Scientist: Which surface of the target does this binder cover? The target is a DUF3168 domain-containing protein from Alcaligenaceae, possibly just one domain of it.

Target sequence: MSLESDLIAALNPLVGNRVHLAILPLNVTMPAIRLSVIAVTPDNTVCGASDLDDYRVQIDVFGPNYGALVALRRLVFDAVDAAFPLAIRLNDMTDYDADLKLHRRIIEVQIPAE

Starting nanobody sequence: EVQLQESGGGLVQAGGSLRLSCAASGSIAGYNSSGWYRQAPGKQREVVAVIYSNGVPLYVDSVKGRFTISRDNAKNTVYLQMNSLKPEDTAVYYCNVQRVGDENIAEWGKGTLVTVSS

Co-folded model of the target and the binder:
Amino acid sequence: MSLESDLIAALNPLVGNRVHLAILPLNVTMPAIRLSVIAVTPDNTVCGASDLDDYRVQIDVFGPNYGALVALRRLVFDAVDAAFPLAIRLNDMTDYDADLKLHRRIIEVQIPAE
Amino acid sequence: EVQLQESGGGLVQAGGSLRLSCAASGSIAGYNSSGWYRQAPGKQREVVAVIYSNGVPLYVDSVKGRFTISRDNAKNTVYLQMNSLKPEDTAVYYCNVQRVGDENIAEWGKGTLVTVSS
Repeated sequence: MSLESDLIAALNPLVGNRVHLAILPLNVTMPAIRLSVIAVTPDNTVCGASDLDDYRVQIDVFGPNYGALVALRRLVFDAVDAAFPLAIRLNDMTDYDADLKLHRRIIEVQIPAE
Repeated sequence: EVQLQESGGGLVQAGGSLRLSCAASGSIAGYNSSGWYRQAPGKQREVVAVIYSNGVPLYVDSVKGRFTISRDNAKNTVYLQMNSLKPEDTAVYYCNVQRVGDENIAEWGKGTLVTVSS
């Protein structure tokens, strides 16, 4: 399975099968997750070239309840770690979209994958 | 397509225990995950516990250490052992199974009511 498919499989159960790649559909039921692969870099280290690339993935958790997103944040990290033991946590931020009236938890992880 | 039926709900005093069962009409071995969710009156359905096909469980913080999810593929049944119950755990509990493939598929049960009195 692809990196994206493996991430969807790990995260779908957290949000009732509401994980979406790149674009969150209008009026989707909350909470929902948007996945974005925002960068891919080769892993060319001094100790030798790797067959793996480093994928930088943004995981946006959307919902109307701030406290529920705090709870989901922990589950997102646990799910990513379960699927990708070599994943590295890069960032964990919050935002509020006044137009949509939704909170957003912005999680970035780095995942080595082929 | 499987059909899911929850059982084991009911009224229990705070500090008590219940074991929920989710029986599937067919094999659940092909699903990537199984889970328990709950919906309290006036609130949205929220995840409680998930178990992946590799046996790894996840729990929301509010139930960690108190609830245990398990799966018996031979019996096509998912369980939720709920200990040290609190009034805040009062909700309708739903199970589901999920699969990622050509289409992402989720099958949901009908729910079982758990009421925890003080």

Colleague: It covers a largely helical patch: target residues I8, A9, A10, N12 and P13, the loop residue N17, and another stretch bearing R74, D78 and A79. Numbering is sequential along each chain, with no antibody scheme. All structures and outcomes here are computed, and none has been tested experimentally.

Scientist: Take the binder changes Y52G and N104Q. Y52, in CDR2, rests against target A10 and hydrogen-bonds to its backbone, while N104, in CDR3, grazes target I8, N12 and N17. How is the favourability of binding affected?

Colleague: It is predicted to fall sharply, with no reliable placement of the binder. Glycine removes both the ring and the hydroxyl, a plausible cause, though N104Q may contribute.

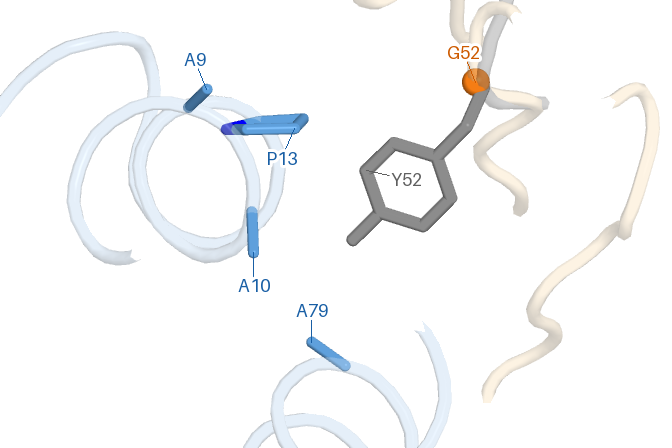
Y52G overlaid on the parent pose near target A10 and P13, with old side chains gray, new ones orange and target residues blue. Here and below, any dashes link polar atoms that lie close in one sampled model; a bond that most other predictions lack is treated as absent in the text.

Scientist: In CDR3, G101 has no stable contact and A106 leans on target N17. After G101D and A106D, does the binder attach better?

Colleague: Yes, it is predicted to attach better, and this variant becomes the parent sequence. D106 hydrogen-bonds to N17, as an alanine side chain cannot, while D101 still makes no lasting contact. Binder Q98 loses touch with target N12, but binder N104 gains a hydrogen bond to it, and binder N54 gains one to the backbone of target A82. Neither change can take sole credit.

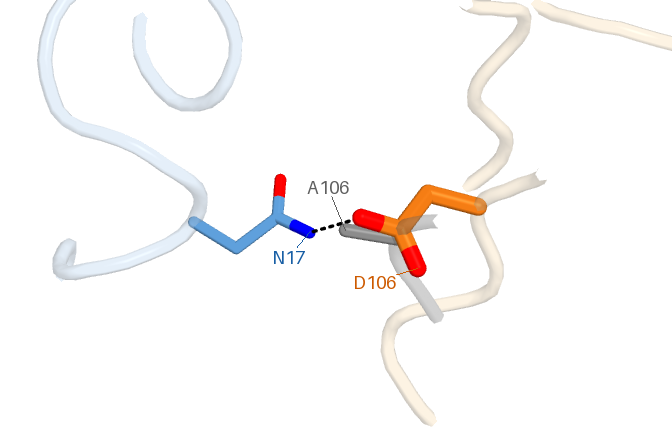
A106D beside target N17.

Scientist: So if I introduce N54T and D106V, replacing CDR2's hydrogen-bond partner for target A82 and CDR3's for N17, does binding go down?

Colleague: No, predicted binding holds about steady, and the parent sequence stays. T54 has no persistent contact and V106 only brushes N17, so both bonds appear dispensable.

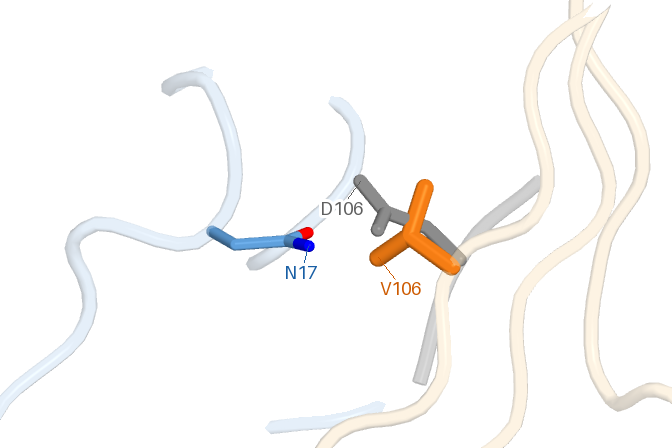
D106V beside target N17.

Scientist: In CDR3, Q98 lies against target P13, and N104 now hydrogen-bonds to N12 and the backbone of N17. Would a Q98T, N104Y variant be preferred?

Colleague: No, the parent sequence is predicted to bind far better. T98 makes no steady contact, Y104 touches A9, N12 and N17 without those hydrogen bonds, and binder V100 leaves target I8. The ring seems a poor substitute for the small amide, although threonine may share the blame.

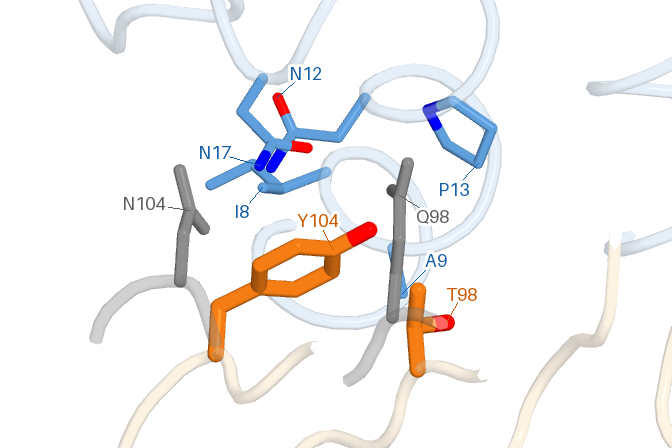
N104Y and Q98T near target N12, P13 and N17.

Scientist: Tell me what N54D with Q98D does to affinity. N54 bonds to the backbone of target A82, and Q98 touches P13.

Colleague: It lowers predicted affinity greatly, leaving no dependable arrangement. Position 54 has tolerated losing its bond, so I suspect a short, charged side chain beside the nonpolar P13 ring, or the added negative charge overall.

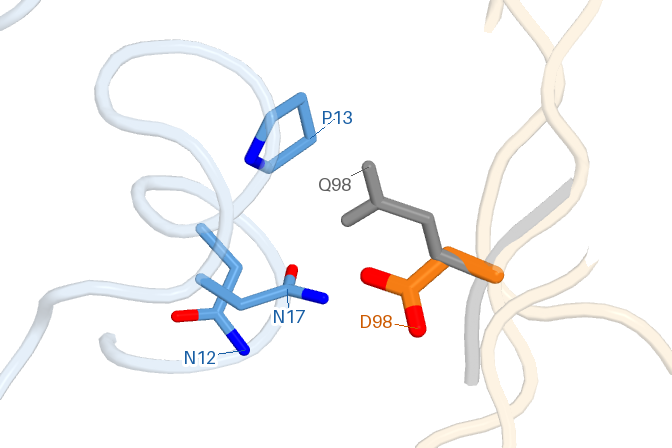
Q98D overlaid on the parent pose near target N12, P13 and N17.

Scientist: Y52 holds its bond to target A10 and also touches A82, whereas E103 in CDR3 has no regular partner. How do Y52L and E103D affect the favourability of binding?

Colleague: The computed favourability drops steeply. L52 touches A79 instead, and D103 remains unengaged. Binder N32 loses target A9, V100 loses I8, and the backbone of Y59 loses its hydrogen bond to R74. Leucine lacks tyrosine's reach and hydroxyl, which may unsettle the wider interface.

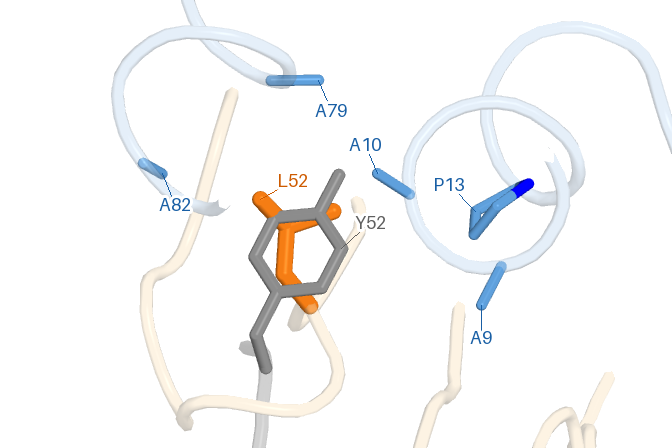
Y52L among target A10, A79 and A82.

Scientist: V56, in CDR2, sits against target A82, and N104 bonds to N12 and N17. Does the binder attach better after V56M and N104Q?

Colleague: No, it is expected to attach less well. M56 still meets A82. Q104 keeps the N12 bond and touches N17, but loses the bond to its backbone, perhaps because glutamine is too long. Elsewhere the binder gives up the Y37 bond to target P13, the Y59 bond to R74 and the Q98 contact with P13. New contacts, including binder N32 bonding to target D6, apparently do not compensate.

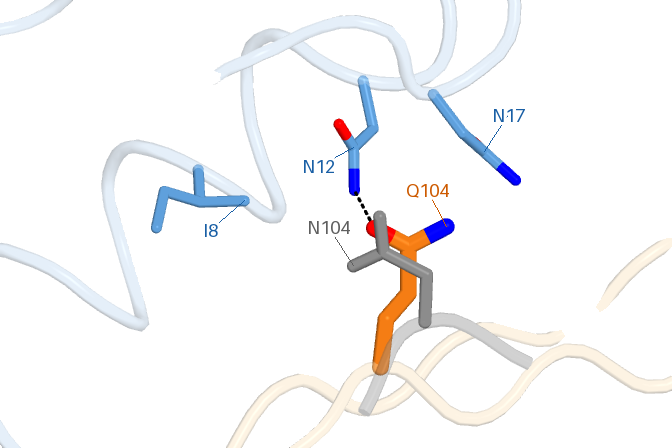
N104Q near target I8, N12 and N17.

Scientist: If I introduce Q98L and D106E, where Q98 touches target P13 and D106 bonds to N17, does binding go down?

Colleague: No, it stays about level in the prediction, so the parent sequence is kept. L98 lies against N12 and P13, and E106 preserves the N17 bond. Position 98 evidently need not be polar.

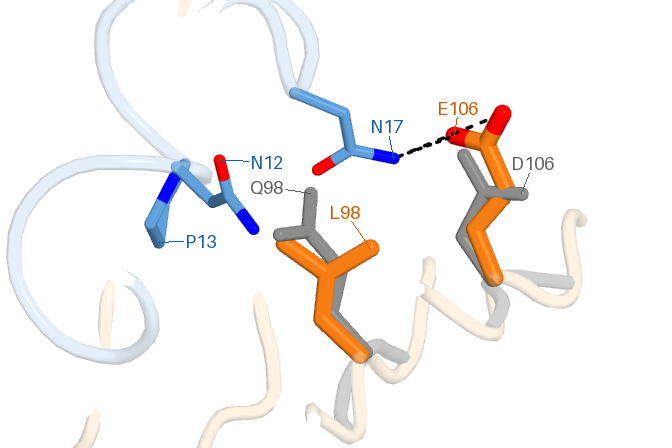
Q98L and D106E near target N12, P13 and N17.

Scientist: L58, in CDR2, nestles against target L75, D78 and A79, while N104 bonds to N12 and N17. Would the L58F, N104V variant be preferred?

Colleague: No, the prediction strongly favors the parent sequence, and the variant finds no convincing position. Phenylalanine may crowd the helix, and valine's side chain cannot hydrogen-bond. Either could be responsible.

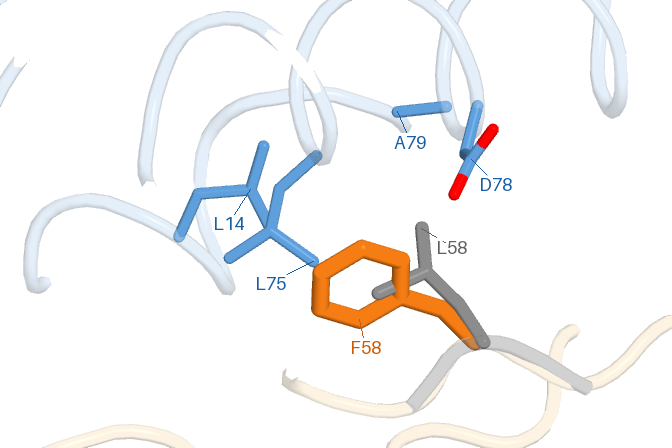
L58F overlaid on the parent pose near target L14, L75, D78 and A79.

Scientist: Tell me what Q98V with D106N does to affinity, given the Q98 contact with target P13 and the D106 bond to N17.

Colleague: It lowers modelled affinity substantially. V98 still touches P13, and N106 touches N17 without bonding. The binder's N54 bond to A82 and N104 bond to N12 also disappear. Since position 106 has tolerated losing its bond, I suspect the short, branched valine at 98, though the pairing leaves that open.

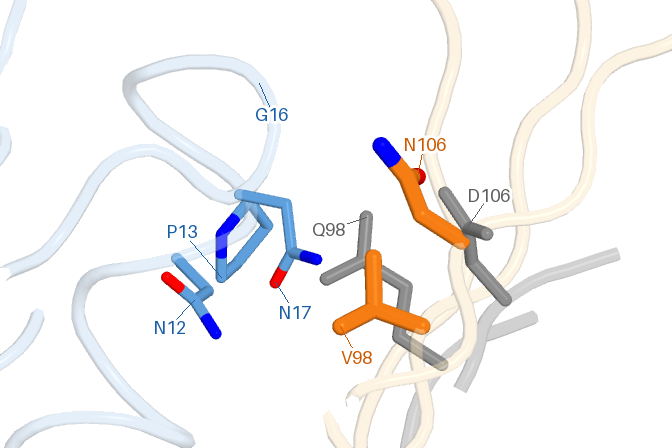
Q98V and D106N near target N12, P13 and N17.

Scientist: Y59, in CDR2, bonds to target R74 through its own backbone, and Q98 rests on P13. How do Y59F and Q98K affect the favourability of binding?

Colleague: It is predicted to rise, and this variant becomes the parent sequence. F59 keeps the backbone bond, which needs no hydroxyl. K98 lies along N12 and P13 and hydrogen-bonds to N17. Lysine's long carbon chain and terminal amine plausibly suit this mixed surface, but its effect is not separated from that of Y59F.

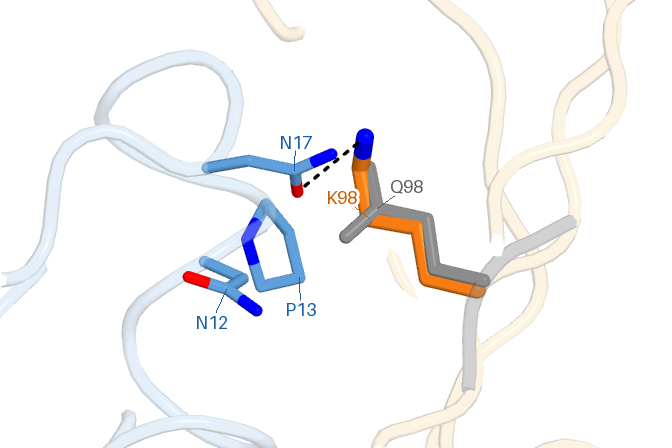
Q98K near target N12, P13 and N17.

Scientist: Y52 bonds to target A10 and touches A82, and L58 now contacts L14 as well as L75, D78 and A79. After Y52I and L58F, does the binder attach better?

Colleague: No, predicted attachment is far weaker, with no trustworthy pose. Both changes are hydrophobic, but isoleucine cannot replace the tyrosine's hydrogen bond and phenylalanine alters the shape at 58. Hydrophobicity alone seems insufficient.

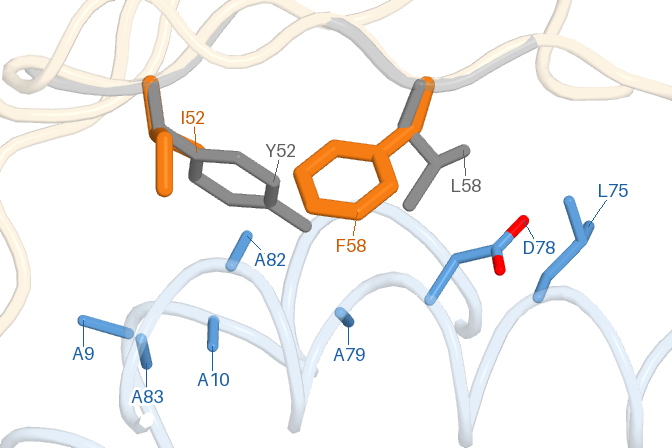
L58F and Y52I overlaid on the parent pose near target A10, L75, A79 and A82.

Scientist: If I introduce Y52R and L58E at those same contacts, with target A10 and around L75, does binding go down?

Colleague: Yes, it drops heavily in the prediction, and the binder's placement becomes uncertain. Both charges would face a largely nonpolar surface, and glutamate might also be repelled by target D78.

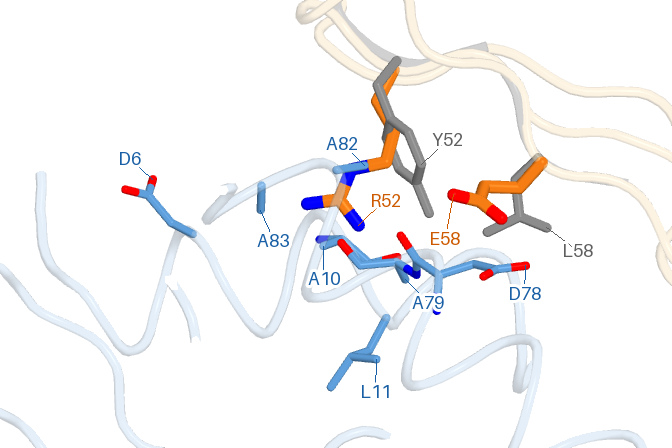
Y52R and L58E overlaid on the parent pose near target A10, D78 and A79.

Scientist: Would Y52K with L58N be preferred, again replacing the tyrosine on target A10 and the leucine against L14 and L75?

Colleague: No, the parent sequence is expected to bind much better, and no clear pose emerges. Lysine lacks the flat ring, and asparagine, though near leucine in size, probably suits those nonpolar neighbours poorly.

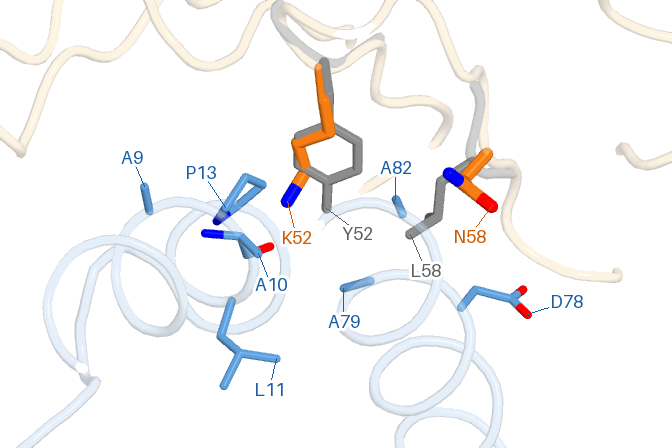
Y52K and L58N overlaid on the parent pose near target A10, D78 and A79.

Scientist: V50, in CDR2, touches target P13, near where Y52 meets A10. Tell me what V50T with Y52W does to affinity.

Colleague: It lowers computed affinity by a wide margin, and the arrangement is unreliable. Tryptophan is aromatic but bulkier, with its donor placed differently, while threonine brings a hydroxyl toward the proline. Either could spoil the fit.

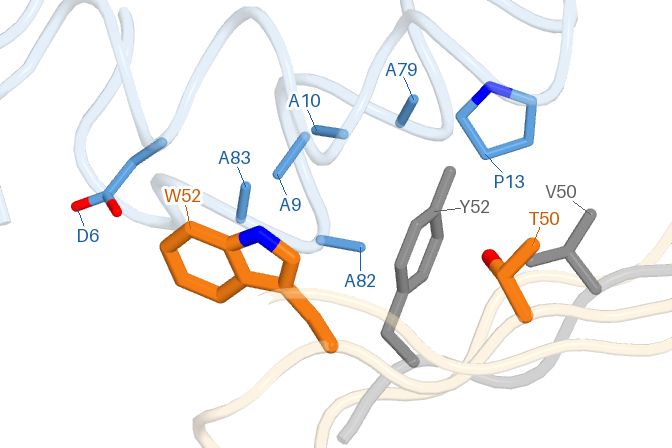
Y52W and V50T near target A10, P13 and A82.

Scientist: K98 spans target N12, P13 and N17, and V100, also in CDR3, rests against I8 and A9. How do K98G and V100I affect the favourability of binding?

Colleague: It is predicted to fall a long way, and the binder shifts. G98 has no stable contact, and I100 only skims M1, S5, I8, A9 and N12. Binder N104 picks up target R18, but N54 loses its A82 bond and L58 leaves L14 and L75. Removing lysine may take away a brace, although the larger isoleucine could also displace the binder.

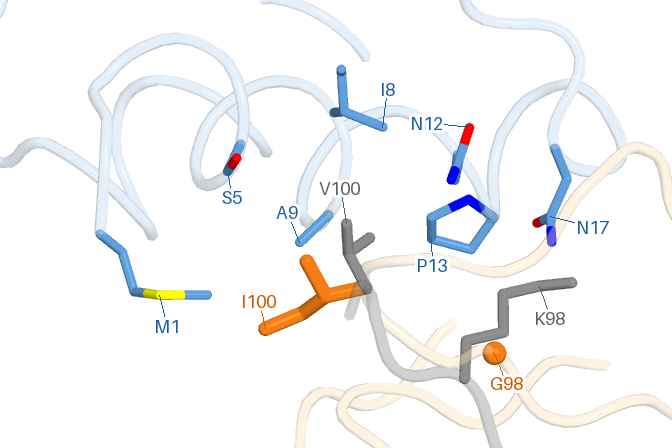
V100I and K98G near target I8, A9, N12, P13 and N17.

Scientist: L58 sits against target L14, L75, D78 and A79, and N104 bonds to N12 and N17. Does the binder attach better after L58Y and N104P?

Colleague: No, it is predicted to attach far less well, without a credible pose. Tyrosine may be too bulky at 58, while proline removes the amide side chain at 104 and constrains the loop.

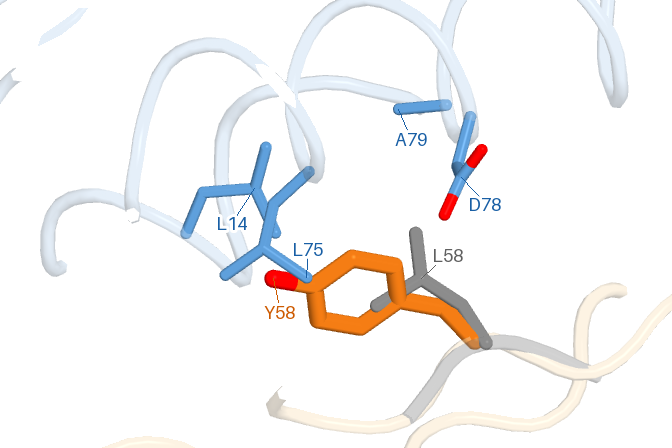
L58Y overlaid on the parent pose near target L14, L75, D78 and A79.

Scientist: If I introduce V50W and L58F, enlarging the residues against target P13 and L75, does binding go down?

Colleague: Yes, predicted binding drops sharply, and no well-defined complex forms. Crowding is a reasonable guess. Every variant containing L58F fares badly, though each carries another change.

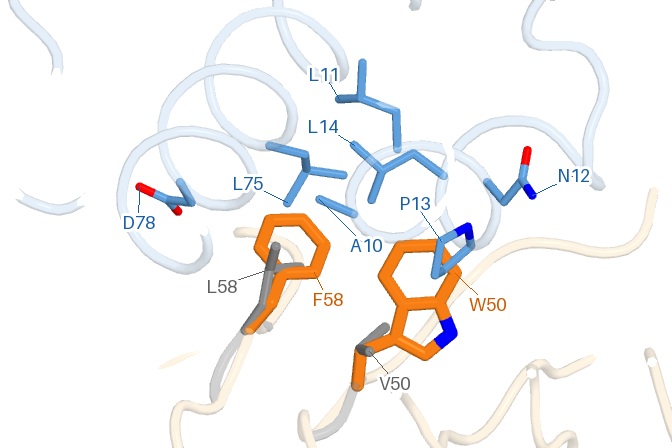
L58F and V50W overlaid on the parent pose near target P13, L14 and L75.

Scientist: Y52 bonds to target A10, and both it and V56 touch A82. Would the Y52R, V56N variant be preferred?

Colleague: No, the parent sequence is computed to bind far better, and the variant's position is doubtful. Charged and polar groups probably cover these alanines less well than the ring and valine do.

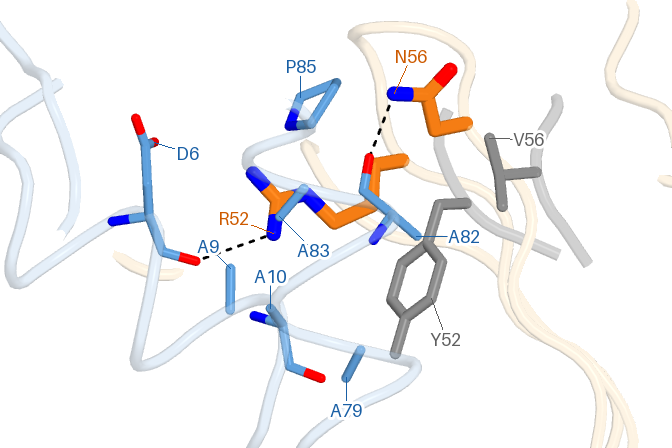
Y52R and V56N near target A10, A79 and A82.

Scientist: Which design comes out best overall?

Colleague: The one carrying Y59F, Q98K, G101D and A106D. It is predicted to bind better than the start, with a confidently modelled interface.

Final sequence: EVQLQESGGGLVQAGGSLRLSCAASGSIAGYNSSGWYRQAPGKQREVVAVIYSNGVPLFVDSVKGRFTISRDNAKNTVYLQMNSLKPEDTAVYYCNVKRVDDENIDEWGKGTLVTVSS

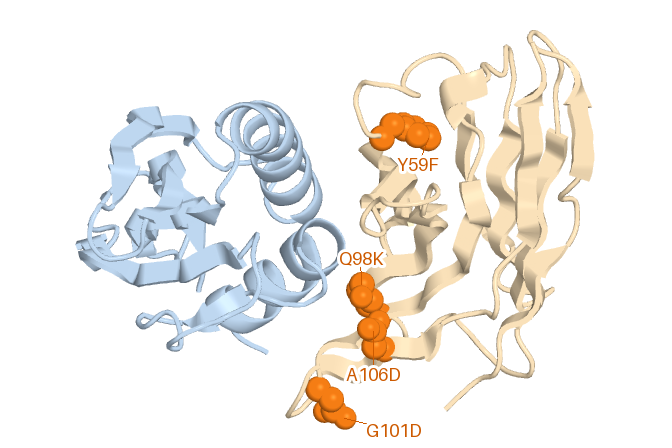
The final complex, with the target pale blue, the binder pale orange and side chains that differ from the start as orange spheres.

Scientist: What does this target want from a binder?

Colleague: The predictions favor closely fitted cover for its nonpolar helical surface, with hydrogen bonds to exposed backbone and asparagines. On the binder, that means tyrosine at 52 for target A10, leucine at 58 against L14, L75 and A79, and compact valines at 50, 56 and 100. Framework Y37 bonds to the backbone of target P13 and D61 forms a salt bridge with R74, though neither is varied here.

Around target N12, P13 and N17, they favor asparagine at binder position 104 and a side chain with reach at 98: lysine in the best design, with glutamine or leucine also workable. Positions 54 and 106 look more forgiving. Since all changes come in pairs, single-position preferences remain inferences, but the predictions argue against replacing Y52 or N104, putting aromatic or polar residues at 58, and using glycine, aspartate, threonine or valine at 98.